Nanobody mutations against a bacterial dienelactone hydrolase domain-containing protein

Target sequence: MHTQYLDYTDGDVTCHAYVAHEDTRGARRPCVLISHSWAGQSDAERAKAEEFARMGYVGIAIDVYGKGIRGSHSTDNSALMAPFMADRAMLRRRMLAAVETARALPMVDPGRIAAIGFCFGGLCVLDLARSGTTDVKGVVSIHGLFGPPRLGEQAPIAAKVLLLHGWDDPMAPPQDVLSISQELTAAKADWQLHAYGHAMHAFTHAGAAAPERGLLYNAGAARRAWTATRNFLEEVFA

Starting nanobody, numbered sequentially along the chain like the target: DVQLQESGGGLVQAGGSLRLSCAASGSNGIFFAMGWWRQAPGKEREFVARIGLFGEIVLADSVKGRFTISIDSAENTLALQMNRLKPEDTAVYYCFALKSNEYWGQGTQVTVSS

Predicted starting complex, target first:
């Protein structure tokens, strides 16, 4: 397995990605971008990138916050996340910069790129789809946030969209689920919603153990979500 | 969508107390953070207090020991108890909440006379 860190830029901001792939012997491979939670890029995203590499993809743990800016899963990271919630145009440009970087890599097939994201990262990849880009074949939002970016008229969404949602997630209550479904329908997206009963926010994160705050690991829902993700990636890369 | 409405502002003498409230309506979900910012005439909006998802409280140095922030999750109401008020606390106070977007209230005036 080949692994490297890769710096890329969005305007004046340097971002620090982690790239993993097997020996491609000159072949270009489908690529999966992994967008981190509010904690920033961590070992979890880098391990997921390596998992995609073992599946024959190029896995890229991207960096939304910028090089050296990291929180943790056990702390309040709202100060790191808030600037992106305040400026969804900047968030869109940040995500598109990661896509352009992936498209330029010699081992990546630029016609077969997808993105997945967790929590905050779920919003990030959804915003990538909302940009109307044709450079991404599909996005998977995993226990993500759904709120619209309010950047004017919505372009048609070309990427396929998979939403993997914990039904008891208080960050995305049932009204938000209805709203994103209506938005994606109006935007002409090919979209799917998988709702997992009794699952909360962060249900794929093994360390999530704050059910009184609506954050809890759910091994069954996590397993189902990974099966759905793998099947979706096979579909969008076919 | 989320709407925030502040109340409890007013005129008070120096050394007095006020309690601000902020009611959130629309989405009934949980926020990553809720808090208070203020803007004095001719000045930039400045941070006052925040309560995070895990209950962590952060106060600006200028209000530590005088202000207390709390949240009633059953009523989705944020409160700011302001004690030992000073003329320099005079400002419009804005409720803030963080989820997919930043949400701001319209503000409530606090005036502290000497």
């Amino acid at each position: 397995m080949h692994t490297q860190y890769l710096d890329y830029t969005d305007g004046d901001v340097t971002c620090h990605a982690y790239v993993a792939h097997e020996d491609t012997r000159g072949a270009r491979r489908p690529c999966v971008l992994i967008s981190h939670s509010w904690a920033g890029q961590s070992d979890a995203e880098r391990a997921k990138a390596e998992e995609f590499a073992r599946m024959g993809y190029v896995g890229i743990a991207i960096d939304v916050y910028g090089k050296g800016i990291r929180g943790s899963h056990s702390t309040d990271n709202s100060a790191l996340m808030a600037p992106f919630m305040a400026d969804r145009a900047m968030l869109r440009r940040r995500m598109l910069a990661a896509v352009e970087t992936a498209r330029a890599l010699p081992m990546v097939d630029p016609g077969r790129i997808a993105a997945i994201g967790f929590c905050f990262g779920g919003l990030c990849v959804l915003d990538l789809a909302r940009s109307g880009t044709t450079d991404v074949k599909g996005v998977v939002s995993i226990h993500g946030l759904f709120g619209p970016p309010r950047l004017g008229e919505q372009a048609p969404i070309a990427a396929k969209v998979l939403l993997l949602h914990g039904w008891d997630d208080p960050m995305a209550p049932p009204q938000d689920v209805l709203s994103i479904s209506q938005e994606l329908t109006a935007a002409k997206a090919d979209w799917q919603l998988h709702a997992y009963g009794h699952a909360m926010h962060a249900f794929t994160h093994a360390g999530a153990a704050a059910p009184e705050r609506g954050l809890l690991y759910n091994a069954g829902a996590a397993r189902r979500a990974w099966t759905a993700t793998r099947n979706f990636l096979e579909e969008v890369f076919a | 969508d989320v709407q925030l409405q502040e109340s409890g502002g007013g005129l008070v003498q120096a050394g007095g107390s006020l309690r601000l409230s902020c009611a959130a309506s629309g989405s009934n979900g949980i926020f990553f953070a809720m808090g208070w910012w203020r803007q004095a005439p001719g000045k930039e909006r400045e941070f006052v207090a925040r309560i995070g998802l895990f209950g962590e409280i952060v106060l600006a140095d200028s209000v530590k020991g005088r202000f207390t922030i709390s949240i009633d999750s059953a009523e989705n109401t944020l409160a700011l108890q302001m004690n030992r008020l000073k003329p320099e606390d005079t400002a419009v106070y804005y409720c803030f909440a963080l989820k997919s977007n930043e949400y701001w209230g319209q503000g409530t005036q606090v005036t502290v006379s000497s």

Every structure and binding outcome here comes from prediction, and none has been measured.

What happens when the nanobody's Gly52, in CDR2, is mutated to Ser? The design ranks lower, so the starting sequence remains the reference. Serine rests against target Asp76, which glycine only grazes, and hydrogen bonds form nearby. Binder Leu53 loses its packing on target Trp38, however, which may outweigh those gains.

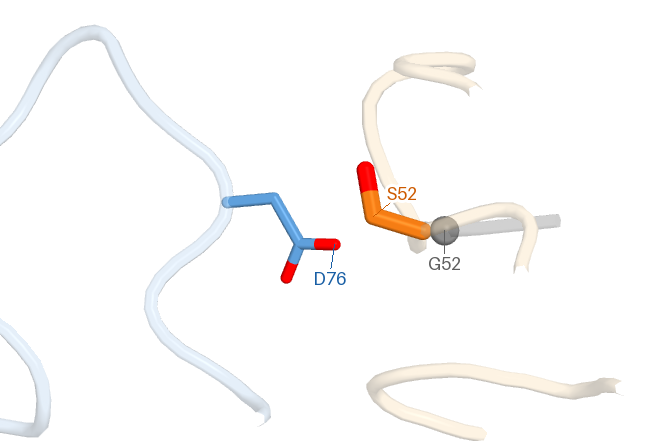
Gly52 to Ser beside target Asp76, with the old side chain gray, the new one orange and the target blue. Dashes in these pictures mark polar contacts in a single prediction; the text follows the consensus of the predictions, so the two can differ.

How does a design with Ala33 to Thr, Phe54 to Arg and Leu98 to Phe fare? Predicted affinity decreases sharply. Thr33 gains hydrogen bonds to target Asp76 and Ser78, Arg54 trades packing on target Leu215 for a bond to the His73 backbone, and Phe98 meets the same helix as leucine. Elsewhere, binder Asp1 and Ser100 lose polar links, perhaps because the bulkier Phe98 shifts the fit.

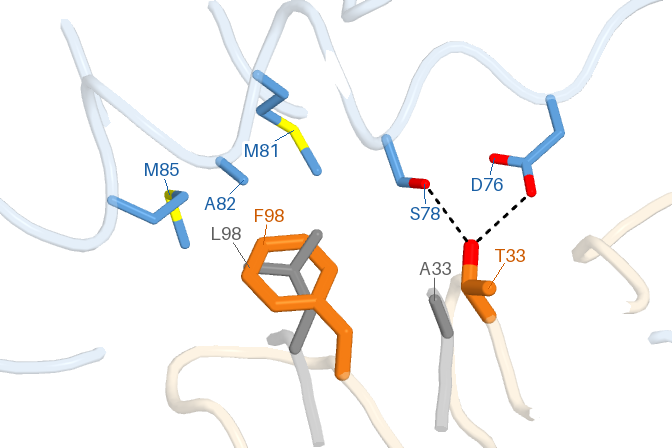
Leu98 to Phe and Ala33 to Thr, with target Asp76, Ser78, Met81, Ala82 and Met85.

What does Glu102 to Leu do in CDR3? It is predicted to be helpful, and this design becomes the reference. Leucine keeps the contact with target Ala86 and adds a backbone-to-backbone hydrogen bond with target Met85. A nonpolar side chain probably suits this patch of helix better than a charged one.

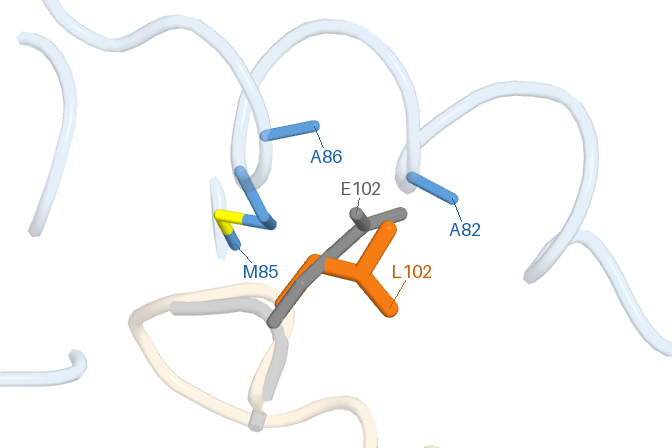
Glu102 to Leu, with target Ala82, Met85 and Ala86.

What follows from Phe32 to Ser, Glu56 to Leu and Asn101 to Trp? The design is expected to be a much weaker binder. Phe32, in CDR1, sits among target Trp38, Met81, Cys119, Leu145 and Met171, a hydrophobic pocket that serine hardly reaches. Leu56 removes a like charge near target Asp76, while Trp101 replaces hydrogen bonds with packing on target Arg88 and Arg150. The emptied pocket is a likely cause, though it is not isolated here.

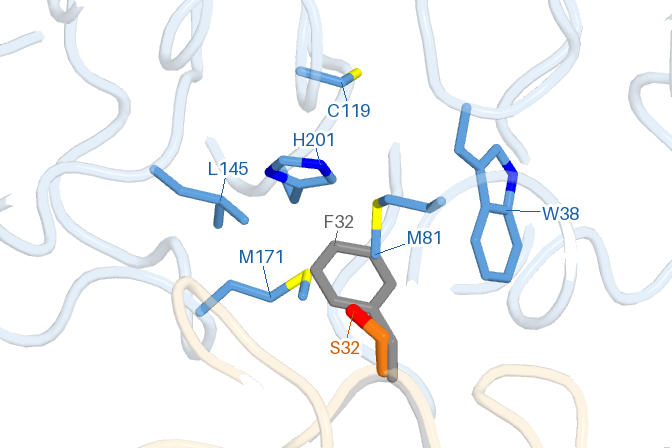
Phe32 to Ser among target Trp38, Met81, Cys119, Leu145, Met171 and His201.

Where does a design with Gly26 to Asp, Phe32 to Tyr and Leu102 to Ala rank? Far lower than the reference. Tyr32 keeps most of the pocket contacts and hydrogen-bonds to target His201, but loses Cys119. Ala102 loses the backbone bond to target Met85, and position 26 makes no lasting contact either way. Burying a hydroxyl and shortening residue 102 may both carry a cost.

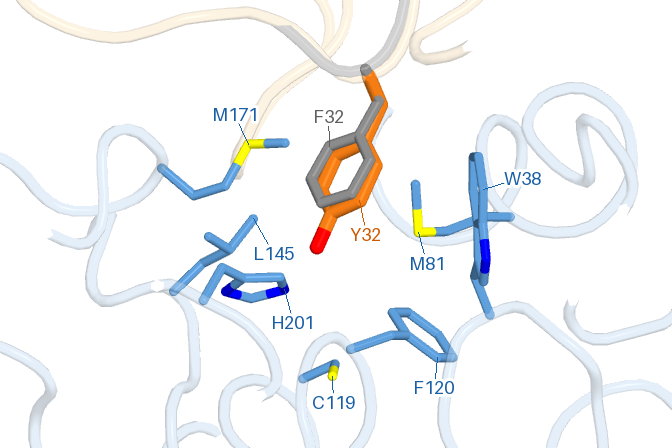
Phe32 to Tyr, with target Trp38, Cys119, Leu145 and His201 among its neighbors.

How do Ile30 to Arg, Leu53 to Phe and Ser100 to Asn act together? They are predicted to be very harmful. Arg30 retains isoleucine's contacts but brings a positive charge close to target Arg213. Phe53 packs more broadly than leucine, and Asn100 exchanges bonds to target Arg88 and Gly147 for one to Asp176. Charge repulsion, along with hydrogen bonds lost by binder Arg50, Asn101 and Leu102, may explain the drop.

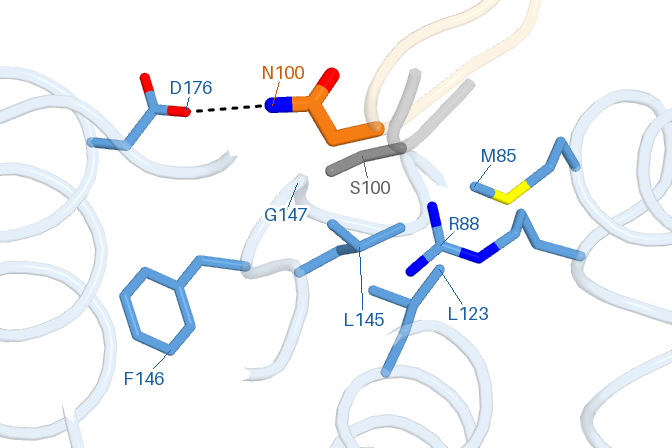
Ser100 to Asn near target Arg88, Gly147 and Asp176.

What if CDR3 takes Leu98 to Tyr, Asn101 to Thr and Leu102 to Ile? The design ranks far lower. It cannot be placed reliably on the target, so its new contacts are unknown. In the reference, Leu98 lies against target Ser78, Met81, Ala82 and Met85, where tyrosine might be too large.

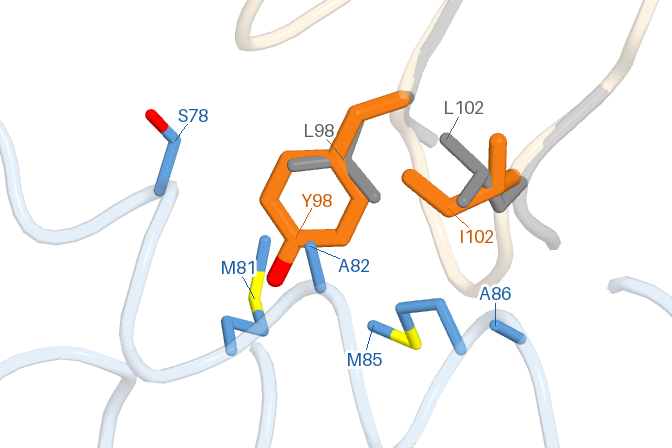
Leu98 to Tyr and Leu102 to Ile, laid onto the reference pose beside target Ser78, Met81, Ala82, Met85 and Ala86.

What is the effect of Gly29 to Leu, Lys99 to Gly and Asn101 to Tyr? Predicted affinity falls steeply. Removing the Lys99 side chain forfeits a salt bridge with target Asp176 and packing on Met171. Leu29 finds no stable partner, and its neighbor Ile30 lets go of target Pro170 and Met171. Tyr101 gains contacts around target Pro148 and Arg150, which apparently cannot make up for these losses.

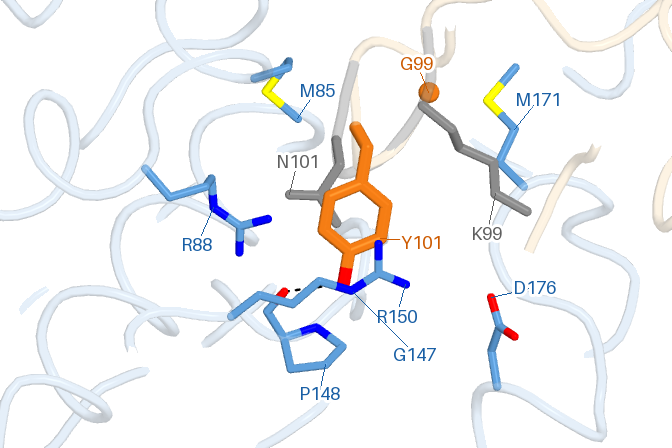
Asn101 to Tyr and Lys99 to Gly, with target Pro148, Arg150, Met171 and Asp176.

How does a design with Ile30 to Phe, Leu53 to Ile and Ser100 to Asn compare? It ranks higher and becomes the reference. Phe30 gives up a backbone bond to target Pro170 but extends its packing to Arg213, while binder Asn28 now bonds to Pro170. Ile53 moves from target Met171 onto Trp38, Arg213 and Leu215. Asn100 bonds to target Asp176, although Lys99 loses its salt bridge there and Leu102 its backbone bond. The earlier design with Arg30 and Phe53 also carries Asn100, so the difference between them lies at positions 30 and 53, plausibly in part from avoiding a positive charge beside target Arg213.

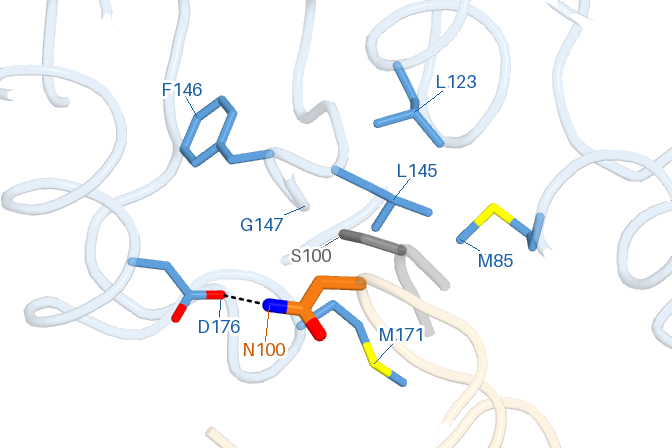
Ser100 to Asn, with target Leu145, Gly147, Met171 and Asp176.

What comes of Phe32 to Val, Arg50 to Ser and Glu56 to Lys? A much weaker binder is expected. Valine reaches only target Trp38 and Met81 in the pocket. Ser50 loses arginine's salt bridge to target Asp76 and its hydrogen bond to Ser78. Lys56 touches Asp76 without forming a salt bridge in its place. The design probably suffers from weakening a hydrophobic anchor and a charged one at once.

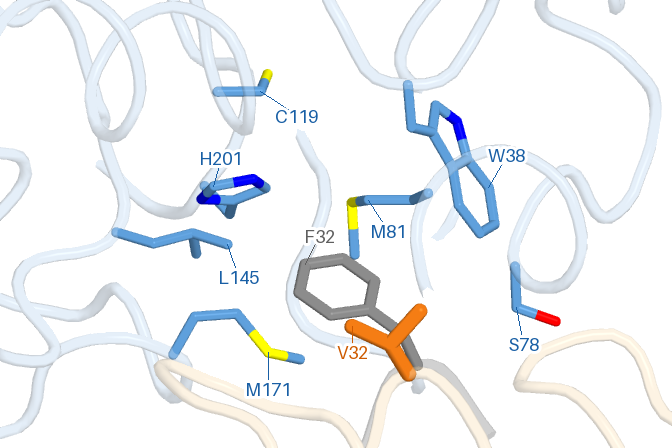
Phe32 to Val among target Trp38, Met81, Cys119, Leu145, Met171 and His201.

What do Phe30 to Met, Phe54 to Tyr and Leu98 to Tyr do to predicted affinity? It decreases greatly, and no dependable binding arrangement emerges to explain why. In the reference, Phe30 lies by target Pro170, Phe54 by Ser74 and Thr75, and Leu98 along the Met81 helix. Both designs that cannot be placed share Tyr98, which casts suspicion on it without isolating it.

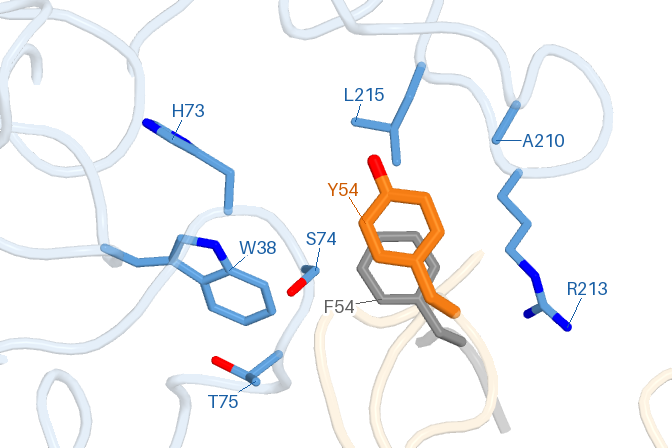
Phe54 to Tyr near target Trp38, Ser74, Thr75 and Leu215.

How does the nanobody respond to Gly52 to Ser, Gly55 to Leu and Asn101 to Tyr? Predicted affinity increases, and these mutations all pass into the reference. Where Asn101 bonds to target Arg88, tyrosine lies across Gly147, Pro148 and Arg150, hydrogen-bonding to Arg150 and the Pro148 backbone. Leu55 reaches target Arg213 from a previously idle position, and Ser52 settles against target Asp76. Ser52 alone and Tyr101 in other company both appear in lower-ranked designs, so either their value depends on their surroundings or accompanying mutations outweigh them.

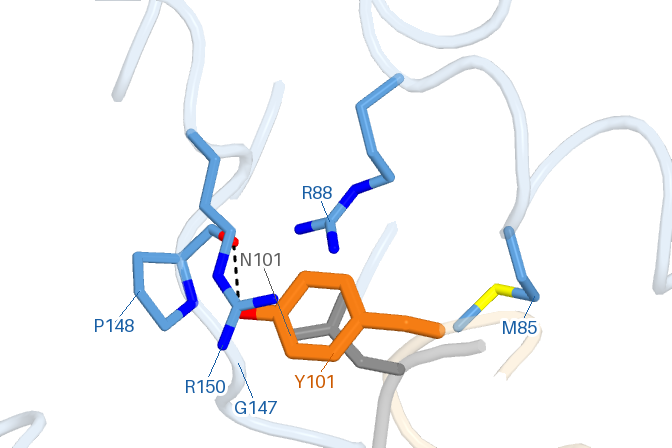
Asn101 to Tyr, with target Met85, Arg88, Gly147, Pro148 and Arg150.

What does Phe32 to Val do on its own? It is predicted to be harmful. Valine still touches target Trp38, Met81 and Met171 but falls short of Leu145, and binder Ile53 slips off Trp38. With no other mutation involved, this is the clearest sign that the pocket prefers a large nonpolar ring.

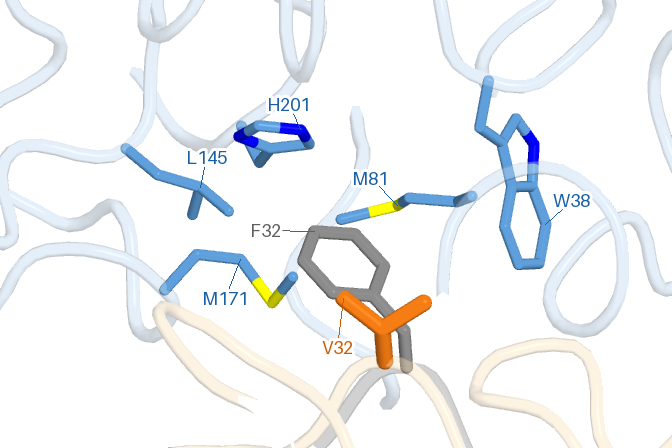
Phe32 to Val, with target Trp38, Met81, Leu145, Met171 and His201.

Where do Phe32 to Leu, Arg50 to Asp and Tyr101 to Phe leave the design? It ranks far lower. Leucine also misses target Leu145. Asp50 keeps a hydrogen bond to target Ser78 but turns the salt bridge with Asp76 into a meeting of negative charges. Lacking a hydroxyl, Phe101 loses the hydrogen bonds to target Pro148 and Arg150. Any of these could contribute.

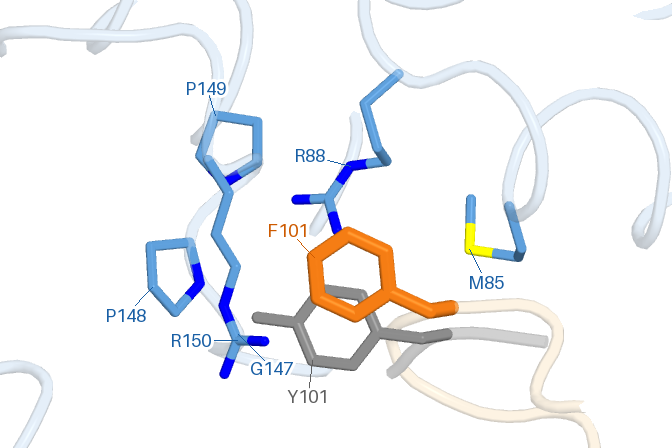
Tyr101 to Phe beside target Arg88, Pro148, Pro149 and Arg150.

How does Phe31 to Leu, in CDR1, turn out? The design is expected to be a weaker binder. Either side chain merely brushes target Met171, so the contacts do not explain the result.

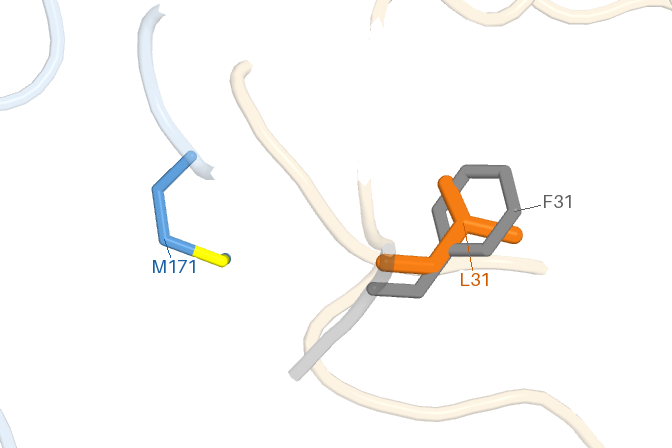
Phe31 to Leu beside target Met171.

What happens with Phe54 to Ser in CDR2? Predicted affinity decreases. The ring rests on target Trp38, Ser74 and Thr75, whereas serine only skims the surface, and binder Glu56 also loses its hold on Thr75. Serine is probably too small to cover this patch.

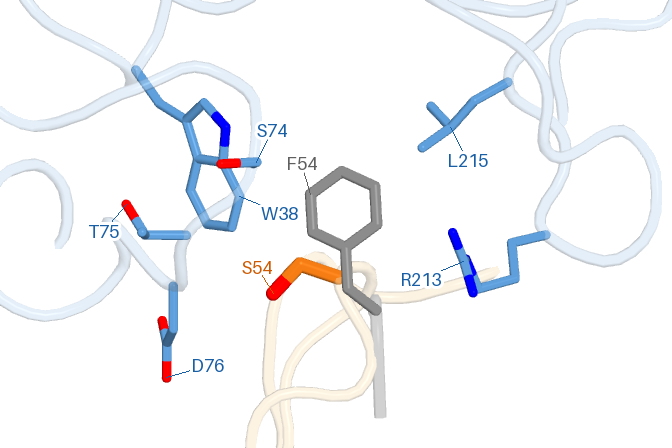
Phe54 to Ser, with target Trp38, Ser74, Thr75, Asp76, Arg213 and Leu215.

The best design overall combines Ile30 to Phe, Gly52 to Ser, Leu53 to Ile, Gly55 to Leu, Ser100 to Asn, Asn101 to Tyr and Glu102 to Leu. It ranks far higher than the start, and its interface is predicted with confidence.

Its sequence: DVQLQESGGGLVQAGGSLRLSCAASGSNGFFFAMGWWRQAPGKEREFVARISIFLEIVLADSVKGRFTISIDSAENTLALQMNRLKPEDTAVYYCFALKNYLYWGQGTQVTVSS

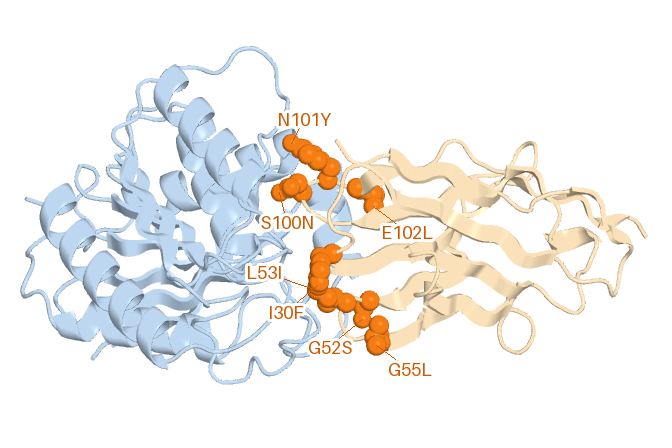
The whole final complex, with the target pale blue, the binder pale orange and the side chains that differ from the start as orange spheres.

Against this target, the predictions favor phenylalanine at binder position 32, filling the pocket lined by target Trp38, Met81, Leu145 and Met171. They also favor keeping Phe54 over target Trp38, Ser74 and Thr75, placing Leu102 against target Ala86, and retaining Phe31 despite its faint contact. Each of these preferences is supported by a single mutation.

The other preferences are inferred from combined mutations and are less certain. Binder Arg50 supplies a positive partner for target Asp76, and Tyr101 offers both a ring and a hydroxyl to target Pro148 and Arg150. Leu98 fits the target's Met81 helix, Lys99 lays a long side chain on target Met171, and the small polar Asn100 bonds to target Gly147. Nonpolar side chains at binder positions 30, 53 and 55 cover the area around target Pro170, Arg213 and Leu215. The predictions argue against a smaller or more polar residue at binder position 32, serine at 54, an aromatic ring at 98, glycine at 99, a positive charge at 30, and removing or reversing the charge at 50.